# Replacements in a minibinder against a DUF234 domain-containing protein

The target is a DUF234 domain-containing protein from Candidatus Hakubella thermalkaliphila, possibly a single domain of it. Its site is largely helical, with aromatic and aliphatic side chains interspersed with charged ones.

Target sequence: MKRMVPANESRPEKSKKGLYEIVDHFLRFWFRFVHPYRGTLELGLADAVLEQRVRPAFDQFVSHAFEEGAREHVARLARAGELPFLPERIGGWWERGEEIDVVAVSDAEGTILIGECQWSVKAVGLDVLVDLKRKVQVLGAQERWPRVSYVLFAKAGFTPELRAAAPSEGVRFVEACALKRMEDCGLQ

Starting minibinder, 63 residues: MSEDEESLFILILLYKIYGKEGVKEIAIKALSKFFDDDDEDEDERDYSLFSQVFFKLFDDYFS

Computed backbone of the complex, before any changes:
Amino acid sequence: MKRMVPANESRPEKSKKGLYEIVDHFLRFWFRFVHPYRGTLELGLADAVLEQRVRPAFDQFVSHAFEEGAREHVARLARAGELPFLPERIGGWWERGEEIDVVAVSDAEGTILIGECQWSVKAVGLDVLVDLKRKVQVLGAQERWPRVSYVLFAKAGFTPELRAAAPSEGVRFVEACALKRMEDCGLQ
Amino acid sequence: MSEDEESLFILILLYKIYGKEGVKEIAIKALSKFFDDDDEDEDERDYSLFSQVFFKLFDDYFS
């Protein structure tokens, strides 16, 4: 829901403010991420600048896009018949201070798929799965959906400990490279 | 959202609405205005550096 912001903001100059804001946003990006690395960029080393200087500053934004791509990936698996059930709803879940990045449910089949996305340089460990199981219990999800399965999405892969636990825990692993493009992240 | 993230988001929206040419027009205008300099060759070089960063980031995550 959008609120009018009557408060203390000046307002009639929004169209002019919009143009000046676009120019200002360009200059902010330029002086934050381009100009400081001008010499390196002129040497043709843009990949190094992106990986070492730019992407870390945008991890939060990219992390949100990654979550949306993960939900689209689950939807794609469902359409291809590659999930053990047909979800009726796919999304995120927030309740009582808990957040779950990926939730797919079927009331008809009593089944829920619960997932977490990790856009980090560190491999996803067993602690992430343990925490996800804790969220399931806090939210009481297995009372409505007795069949619970898990999916983990990672930028930097999964620890050997977690991979060793996967067969007994019913966990699907998806690496970020399996998402074809950012279009899987809902930005079209 | 941080101001850096807001700036990226606005530039992404500009690109989606107006294409590469729209982004280039804004970039050239901003660079020319800030530097108070009519050196078109330098503005084009600076835009080239911006494009190496921005569109590569966009292609990697949003296309």
């Amino acid at each position: 829901m959008k609120r009018m912001v009557p408060a203390n903001e000046s307002r009639p100059e929004k169209s002019k403010k919009g143009l000046y804001e676009i120019v200002d946003h360009f200059l902010r990006f330029w002086f934050r991420f381009v100009h400081p690395y001008r010499g390196t960029l002129e040497l043709g080393l843009a990949d190094a600048v992106l990986e070492q200087r730019v992407r870390p500053a945008f991890d939060q934004f990219v992390s949100h896009a990654f979550e949306e791509g993960a939900r689209e990936h689950v939807a794609r698996l469902a359409r291809a018949g590659e999930l053990p059930f047909l979800p009726e709803r796919i999304g995120g879940w927030w309740e009582r201070g808990e957040e779950i990045d990926v939730v797919a449910v079927s009331d008809a089949e009593g089944t829920i798929l619960i997932g977490e996305c990790q856009w980090s340089v560190k491999a996803v460990g067993l602690d992430v799965l343990v925490d996800l199981k804790r969220k399931v219990q806090v939210l009481g999800a297995q009372e409505r959906w007795p069949r619970v399965s898990y999916v983990l999405f990672a930028k930097a892969g999964f620890t050997p400990e977690l991979r060793a636990a996967a067969p007994s825990e019913g966990v699907r692993f998806v690496e970020a490279c399996a998402l074809k493009r950012m279009e899987d992240c809902g930005l079209q | 959202m941080s101001e850096d993230e807001e700036s990226l988001f606005i530039l992404i929206l500009l690109y989606k609405i107006y294409g590469k040419e729209g982004v280039k027009e804004i970039a050239i205008k901003a660079l020319s205005k800030f530097f108070d300099d009519d050196d078109e060759d330098e503005d084009e070089r600076d835009y080239s550096l911006f494009s190496q960063v921005f569109f590569k980031l966009f292609d990697d995550y949003f296309s």

All structures and outcomes here come from computation, not experiment.

## Trial 1: D4F+R45N+F54I

Binder loop residue Asp4 forms a salt bridge with target Arg32 and touches Phe33. In binder helix 3, Arg45 lies near target Arg38, and Phe54 rests on target Phe29. I'd call this set a heavy loser for predicted binding. The variant cannot be placed reliably, so contacts cannot identify the culprit.

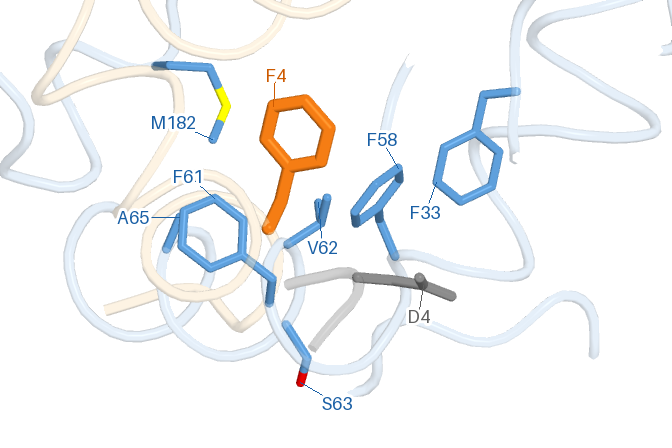
D4F, overlaid on the earlier pose near target Phe33, Phe58 and Phe61, with the old side chain gray, the new one orange and target residues blue. In every panel, a dashed line is a polar contact in that particular model; the text goes by what most predictions agree on, which may be fewer bonds.

## Trial 2: E6S+F62V

Binder loop residue Glu6 leans on target His25, while Phe62 in helix 3 grazes target Met182. Predicted affinity falls relative to the incumbent. No dependable pose emerges, leaving the cause open.

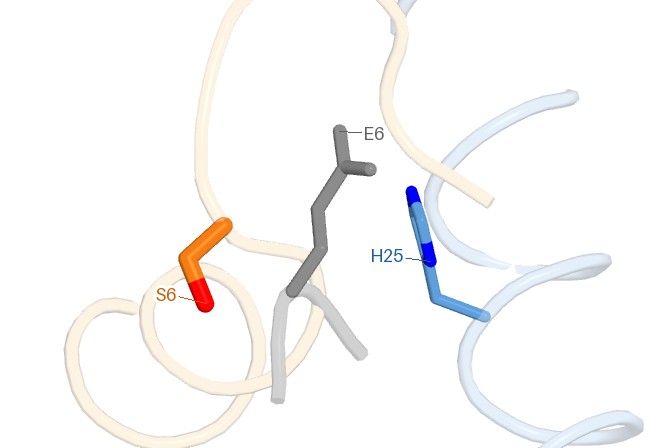
E6S, overlaid on the earlier pose beside target His25.

## Trial 3: L14V+F34Q

Leu14 in binder helix 1 hardly reaches target Ile22, and Phe34 in helix 2 lies against target Leu27 and Phe31. With this pair, the modelled binder may well bind more avidly, and it becomes the incumbent. Val14 and binder Ile10 now pack against target Ile22, while Gln34 keeps its predecessor's partners. A closer fit around Ile22 may explain the gain, though neither replacement is tested alone.

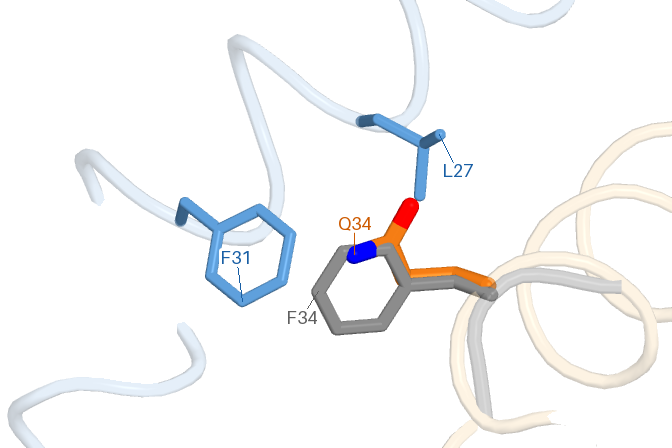
F34Q beside target Leu27 and Phe31.

## Trial 4: L8Q+F9L+F54Q

Binder loop residues Leu8 and Phe9 touch target Phe58 and Leu187 respectively, and binder Phe54 meets target Phe29. These replacements are predicted to make the binder far inferior to the incumbent. There is no trustworthy pose, but placing polar glutamines against aromatic surfaces is a plausible cost.

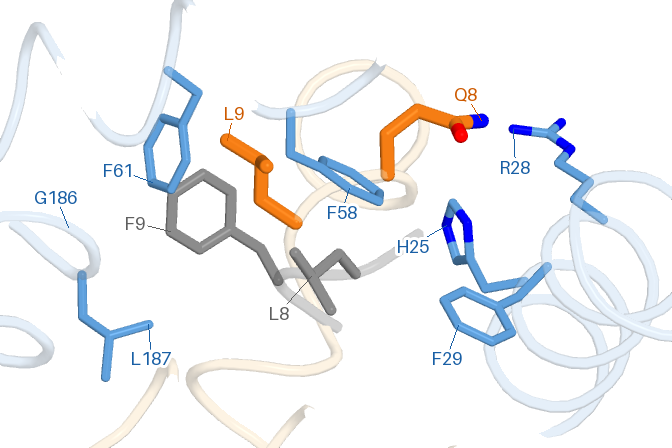
L8Q+F9L, overlaid on the earlier pose near target Phe58, Phe61 and Leu187.

## Trial 5: D46N

Asp46 in binder helix 3 touches target Trp30 and forms a salt bridge with Arg38. I'd call D46N a loser for computed binding. Asn46 keeps the Trp30 contact, but its neutral amide gives up the salt bridge, apparently without adequate compensation in this pose.

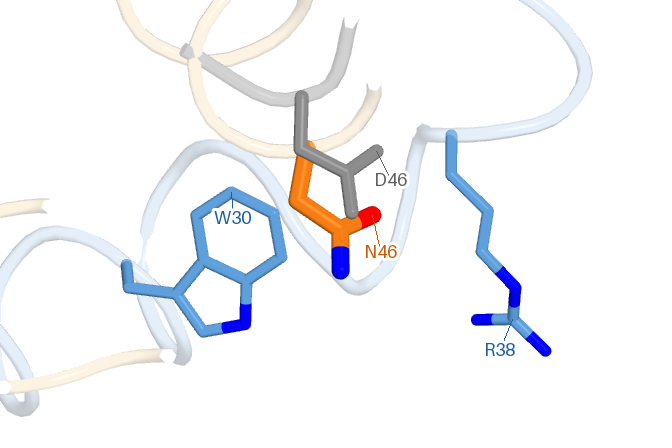
D46N beside target Trp30 and Arg38.

## Trial 6: A27Q

Ala27 in binder helix 2 sits against target Phe26. For this variant, expected affinity falls steeply. No reliable pose is found; glutamine may simply be too large or polar for a space that suits a methyl group.

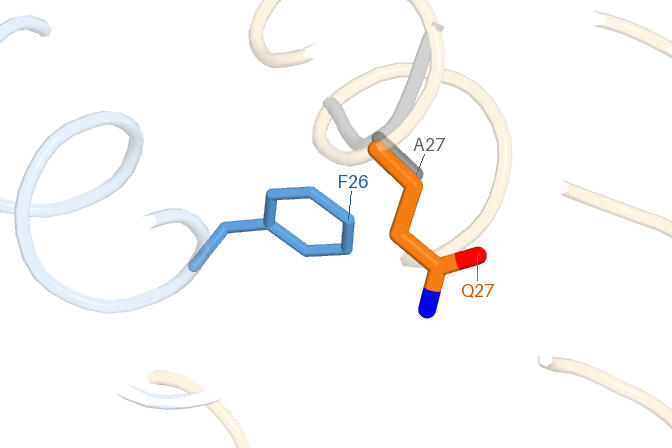
A27Q, overlaid on the earlier pose beside target Phe26.

## Trial 7: L11P+D46N+L57I

Leu11 in binder helix 1 touches target Phe26 and Phe29. In helix 3, Asp46 pairs with target Arg38, and Leu57 contacts target Phe29, Leu50, Val54 and Phe58. The prediction is that this binder may well bind more avidly, so all three replacements carry forward.

The pose shifts. Pro11 meets target His25 and Phe26, Ile57 adds target Arg55, and Asn46 hydrogen-bonds to target Arg38. Binder Asp4 leaves target Arg32 and Phe33, while binder Leu8 reaches target Leu179. Proline is often tolerated in a helix's first turn, where this one sits. Since D46N alone is unfavorable, its companions probably create a setting that accommodates it.

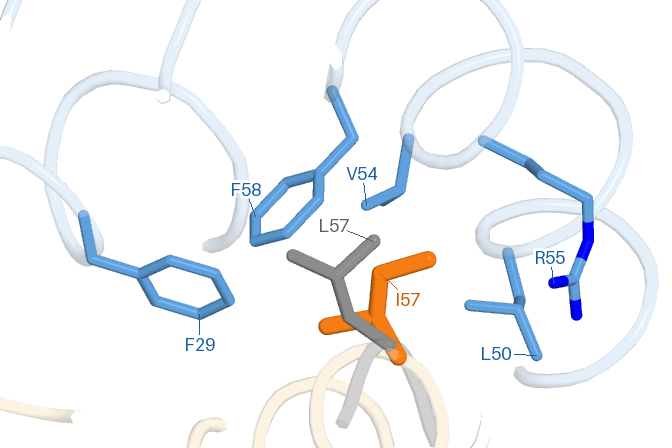
L57I among target Phe29, Leu50, Val54, Arg55 and Phe58, with the old binder overlaid on the new pose.

## Trial 8: E6K

Binder loop residue Glu6 now only brushes target Leu179 and Arg181. In modelled binding, E6K presumably leaves the binder on par with the incumbent, which stays. Lys6 makes no lasting target contact, which may be why reversing the charge matters little.

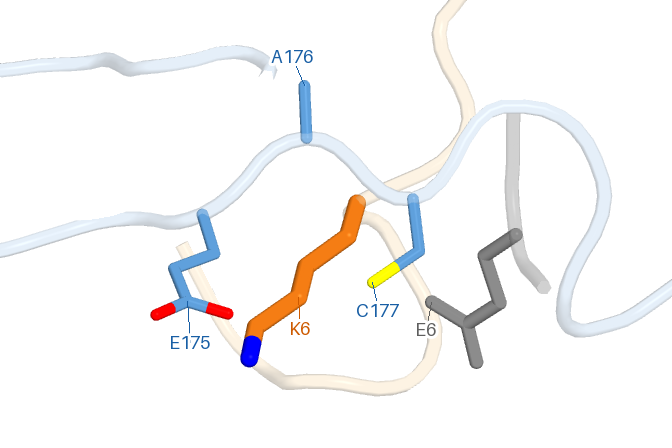
E6K near target Glu175, Ala176 and Cys177, with the old binder overlaid on the new pose.

## Trial 9: E6K+L31F

Binder Glu6 lies at the interface's fringe, and Leu31 in helix 2 touches target Trp30. I'd call this pair neutral for predicted binding, and it is not kept. Phe31 adds target Leu27, but the pose shifts, parting binder Leu8 from target Leu179 and binder Phe54 from target Phe26. The gains and losses may cancel.

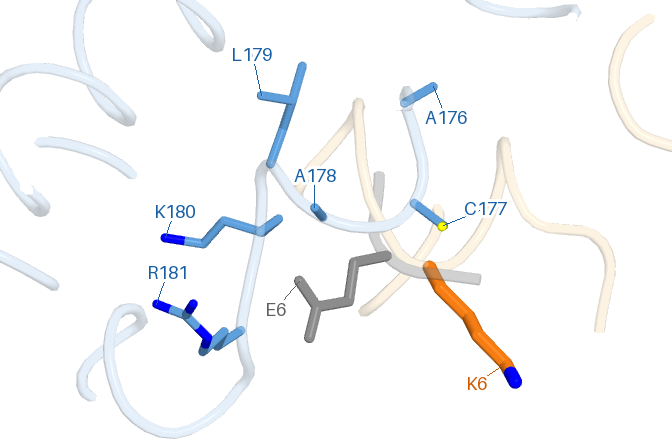
E6K near target Cys177, Leu179 and Arg181.

## Trial 10: L8F

Binder loop residue Leu8 now lies among target Ala65, Phe66, Gly69 and Leu179. For L8F, computed affinity rises sharply, making this the incumbent. Phe8 gives up Gly69 but adds target Val62 and Trp119, and neighboring Phe9 gains target Phe58 and Val62. The broad ring probably fills this partly aromatic pocket better than leucine does.

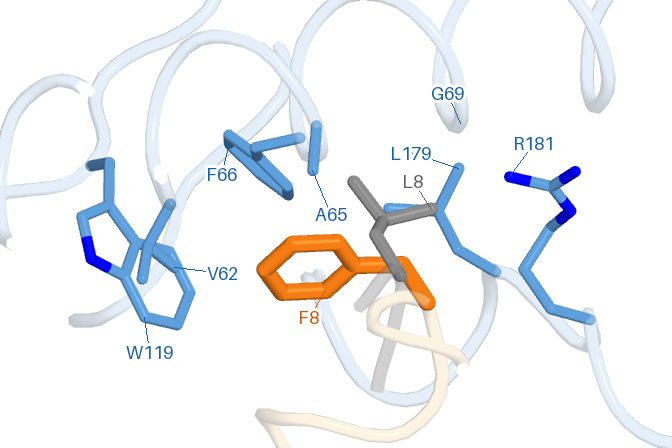
L8F among target Val62, Ala65, Phe66, Trp119 and Leu179.

## Trial 11: L13R+F54L

Leu13 in binder helix 1 contacts target Arg181, Met182 and Leu187, while binder Phe54 spans target Phe26 and Phe29. With this pair, the binder is expected to bind far less avidly. Arg13 only skims target Met182 and Glu183, Leu54 loses Phe26, and binder Phe8 and Phe9 leave target Val62. Poorer hydrophobic packing and a positive charge near Arg181 could both contribute.

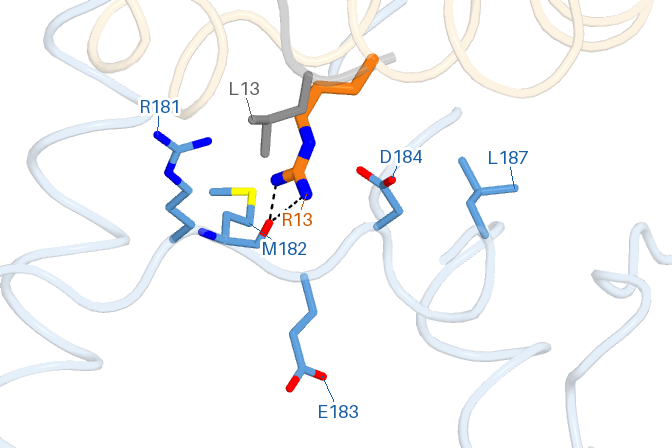
L13R near target Arg181, Met182, Glu183 and Leu187.

## Trial 12: F8M

Binder Phe8 touches target Val62, Ala65, Phe66, Trp119 and Leu179. In predicted binding, F8M makes the binder far inferior to the incumbent. Met8 retains only Phe66 of these, meeting target Gly69 and Ala176 instead. Hydrophobicity alone seems insufficient, as a flexible chain lacks the ring's broad, flat surface.

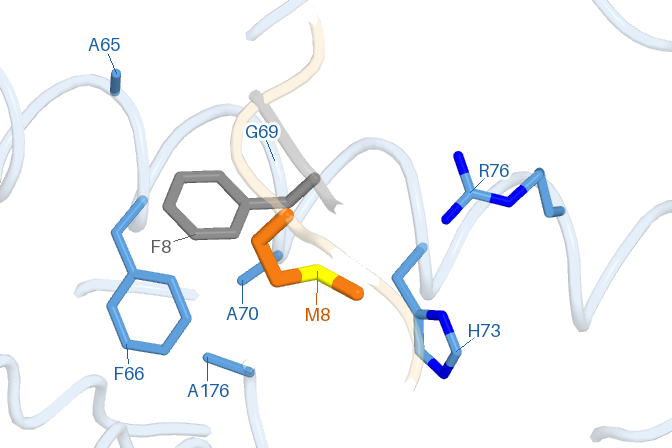
F8M near target Phe66, Gly69 and Ala176.

## Trial 13: I26L+D60Y

Ile26 in binder helix 2 rests on target Ile22 and Phe26, and Asp60 in helix 3 forms a salt bridge with target Arg55. I'd call this pair a big loser for modelled binding. Leu26 keeps the same partners, while Tyr60 trades the salt bridge for a hydrogen bond and packs against target Leu50 and Arg55. Binder Phe8 and Phe9 again leave target Val62. The lost charge pair or disturbed loop may be responsible, but the replacements are not separated.

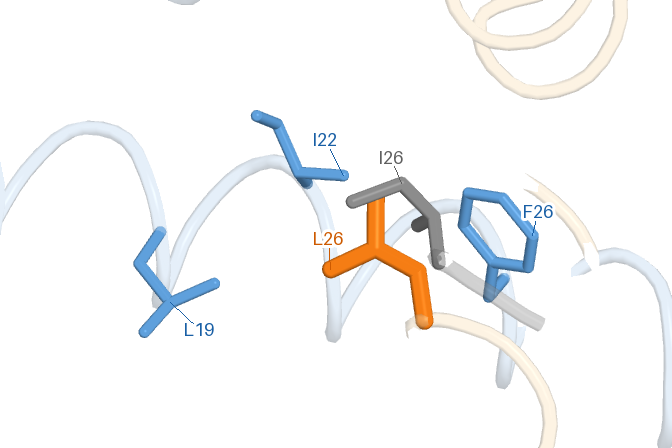
I26L beside target Leu19, Ile22 and Phe26.

## Trial 14: E5F+L49F

Binder loop residue Glu5 touches target Lys155, and Leu49 in helix 3 meets target Arg38, Leu41 and Glu42. Predicted affinity falls below the incumbent's. Phe49 keeps the same neighbors, while Phe5 takes up target Phe58 and Val62 as binder Phe9 loses them. The new loop ring may be competing for surface that is already covered.

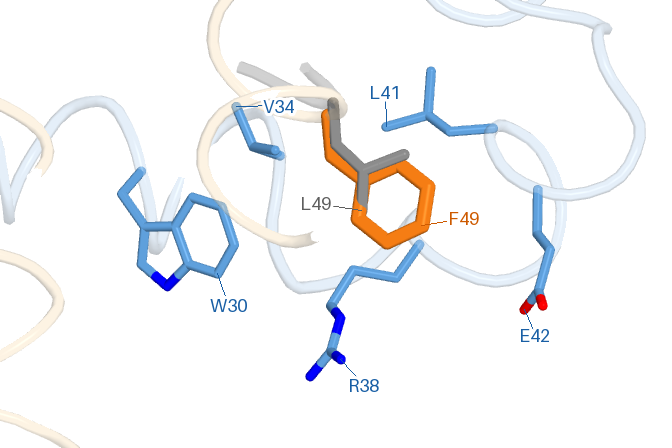
L49F beside target Arg38, Leu41 and Glu42.

## Trial 15: F8L+D60E

Binder Phe8 occupies the pocket around target Phe66 and Trp119, and binder Asp60 pairs with target Arg55. With these replacements, the modelled binder may well bind less avidly, so the incumbent stays. Glu60 preserves the salt bridge, but the pose shifts and Leu8 settles against target Phe66, Gly69 and Phe153. Given trial 10, losing the ring is the likelier cause.

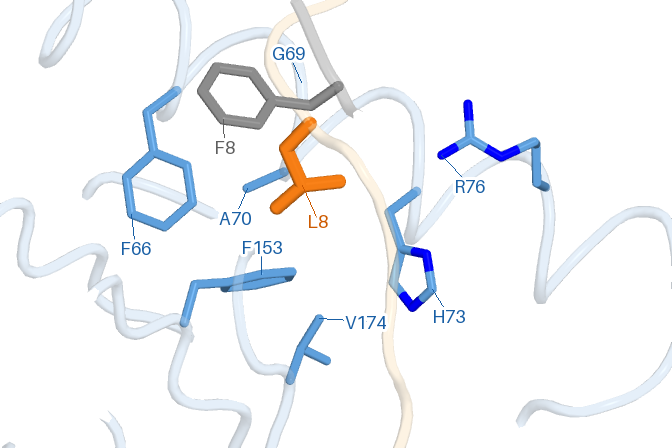
F8L near target Phe66, Gly69 and Phe153.

## L8F+L11P+L14V+F34Q+D46N+L57I

The overall best design combines the replacements from trials 3, 7 and 10, and is predicted to bind far better than the start.

Final sequence: MSEDEESFFIPILVYKIYGKEGVKEIAIKALSKQFDDDDEDEDERNYSLFSQVFFKIFDDYFS

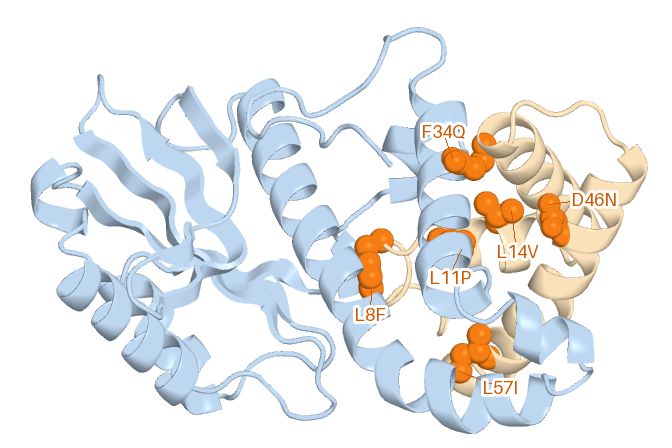
The whole final complex, with the target pale blue, the binder pale orange and side chains that differ from the start as orange spheres.

## What this target wants

The predictions most clearly favor phenylalanine over leucine or methionine at binder position 8, reaching target Val62, Phe66 and Trp119. Binder Phe9, Ile10, Pro11, Leu13 and Val14 extend this nonpolar surface. In helix 3, Phe50, Val53, Phe54 and Ile57 gather around target Phe29. Every variant lacking Phe54 fares far worse, though each also carries other replacements.

Among polar contacts, the predictions appear to favor an acid at binder position 60 facing target Arg55, and a salt bridge or hydrogen bond from position 46 to target Arg38. Binder position 34 accepts glutamine, and position 6 tolerates either charge.

They argue against glutamine in place of the small binder Ala27 and, less certainly, against a positive charge at position 13 or an extra ring at position 5 that displaces Phe9.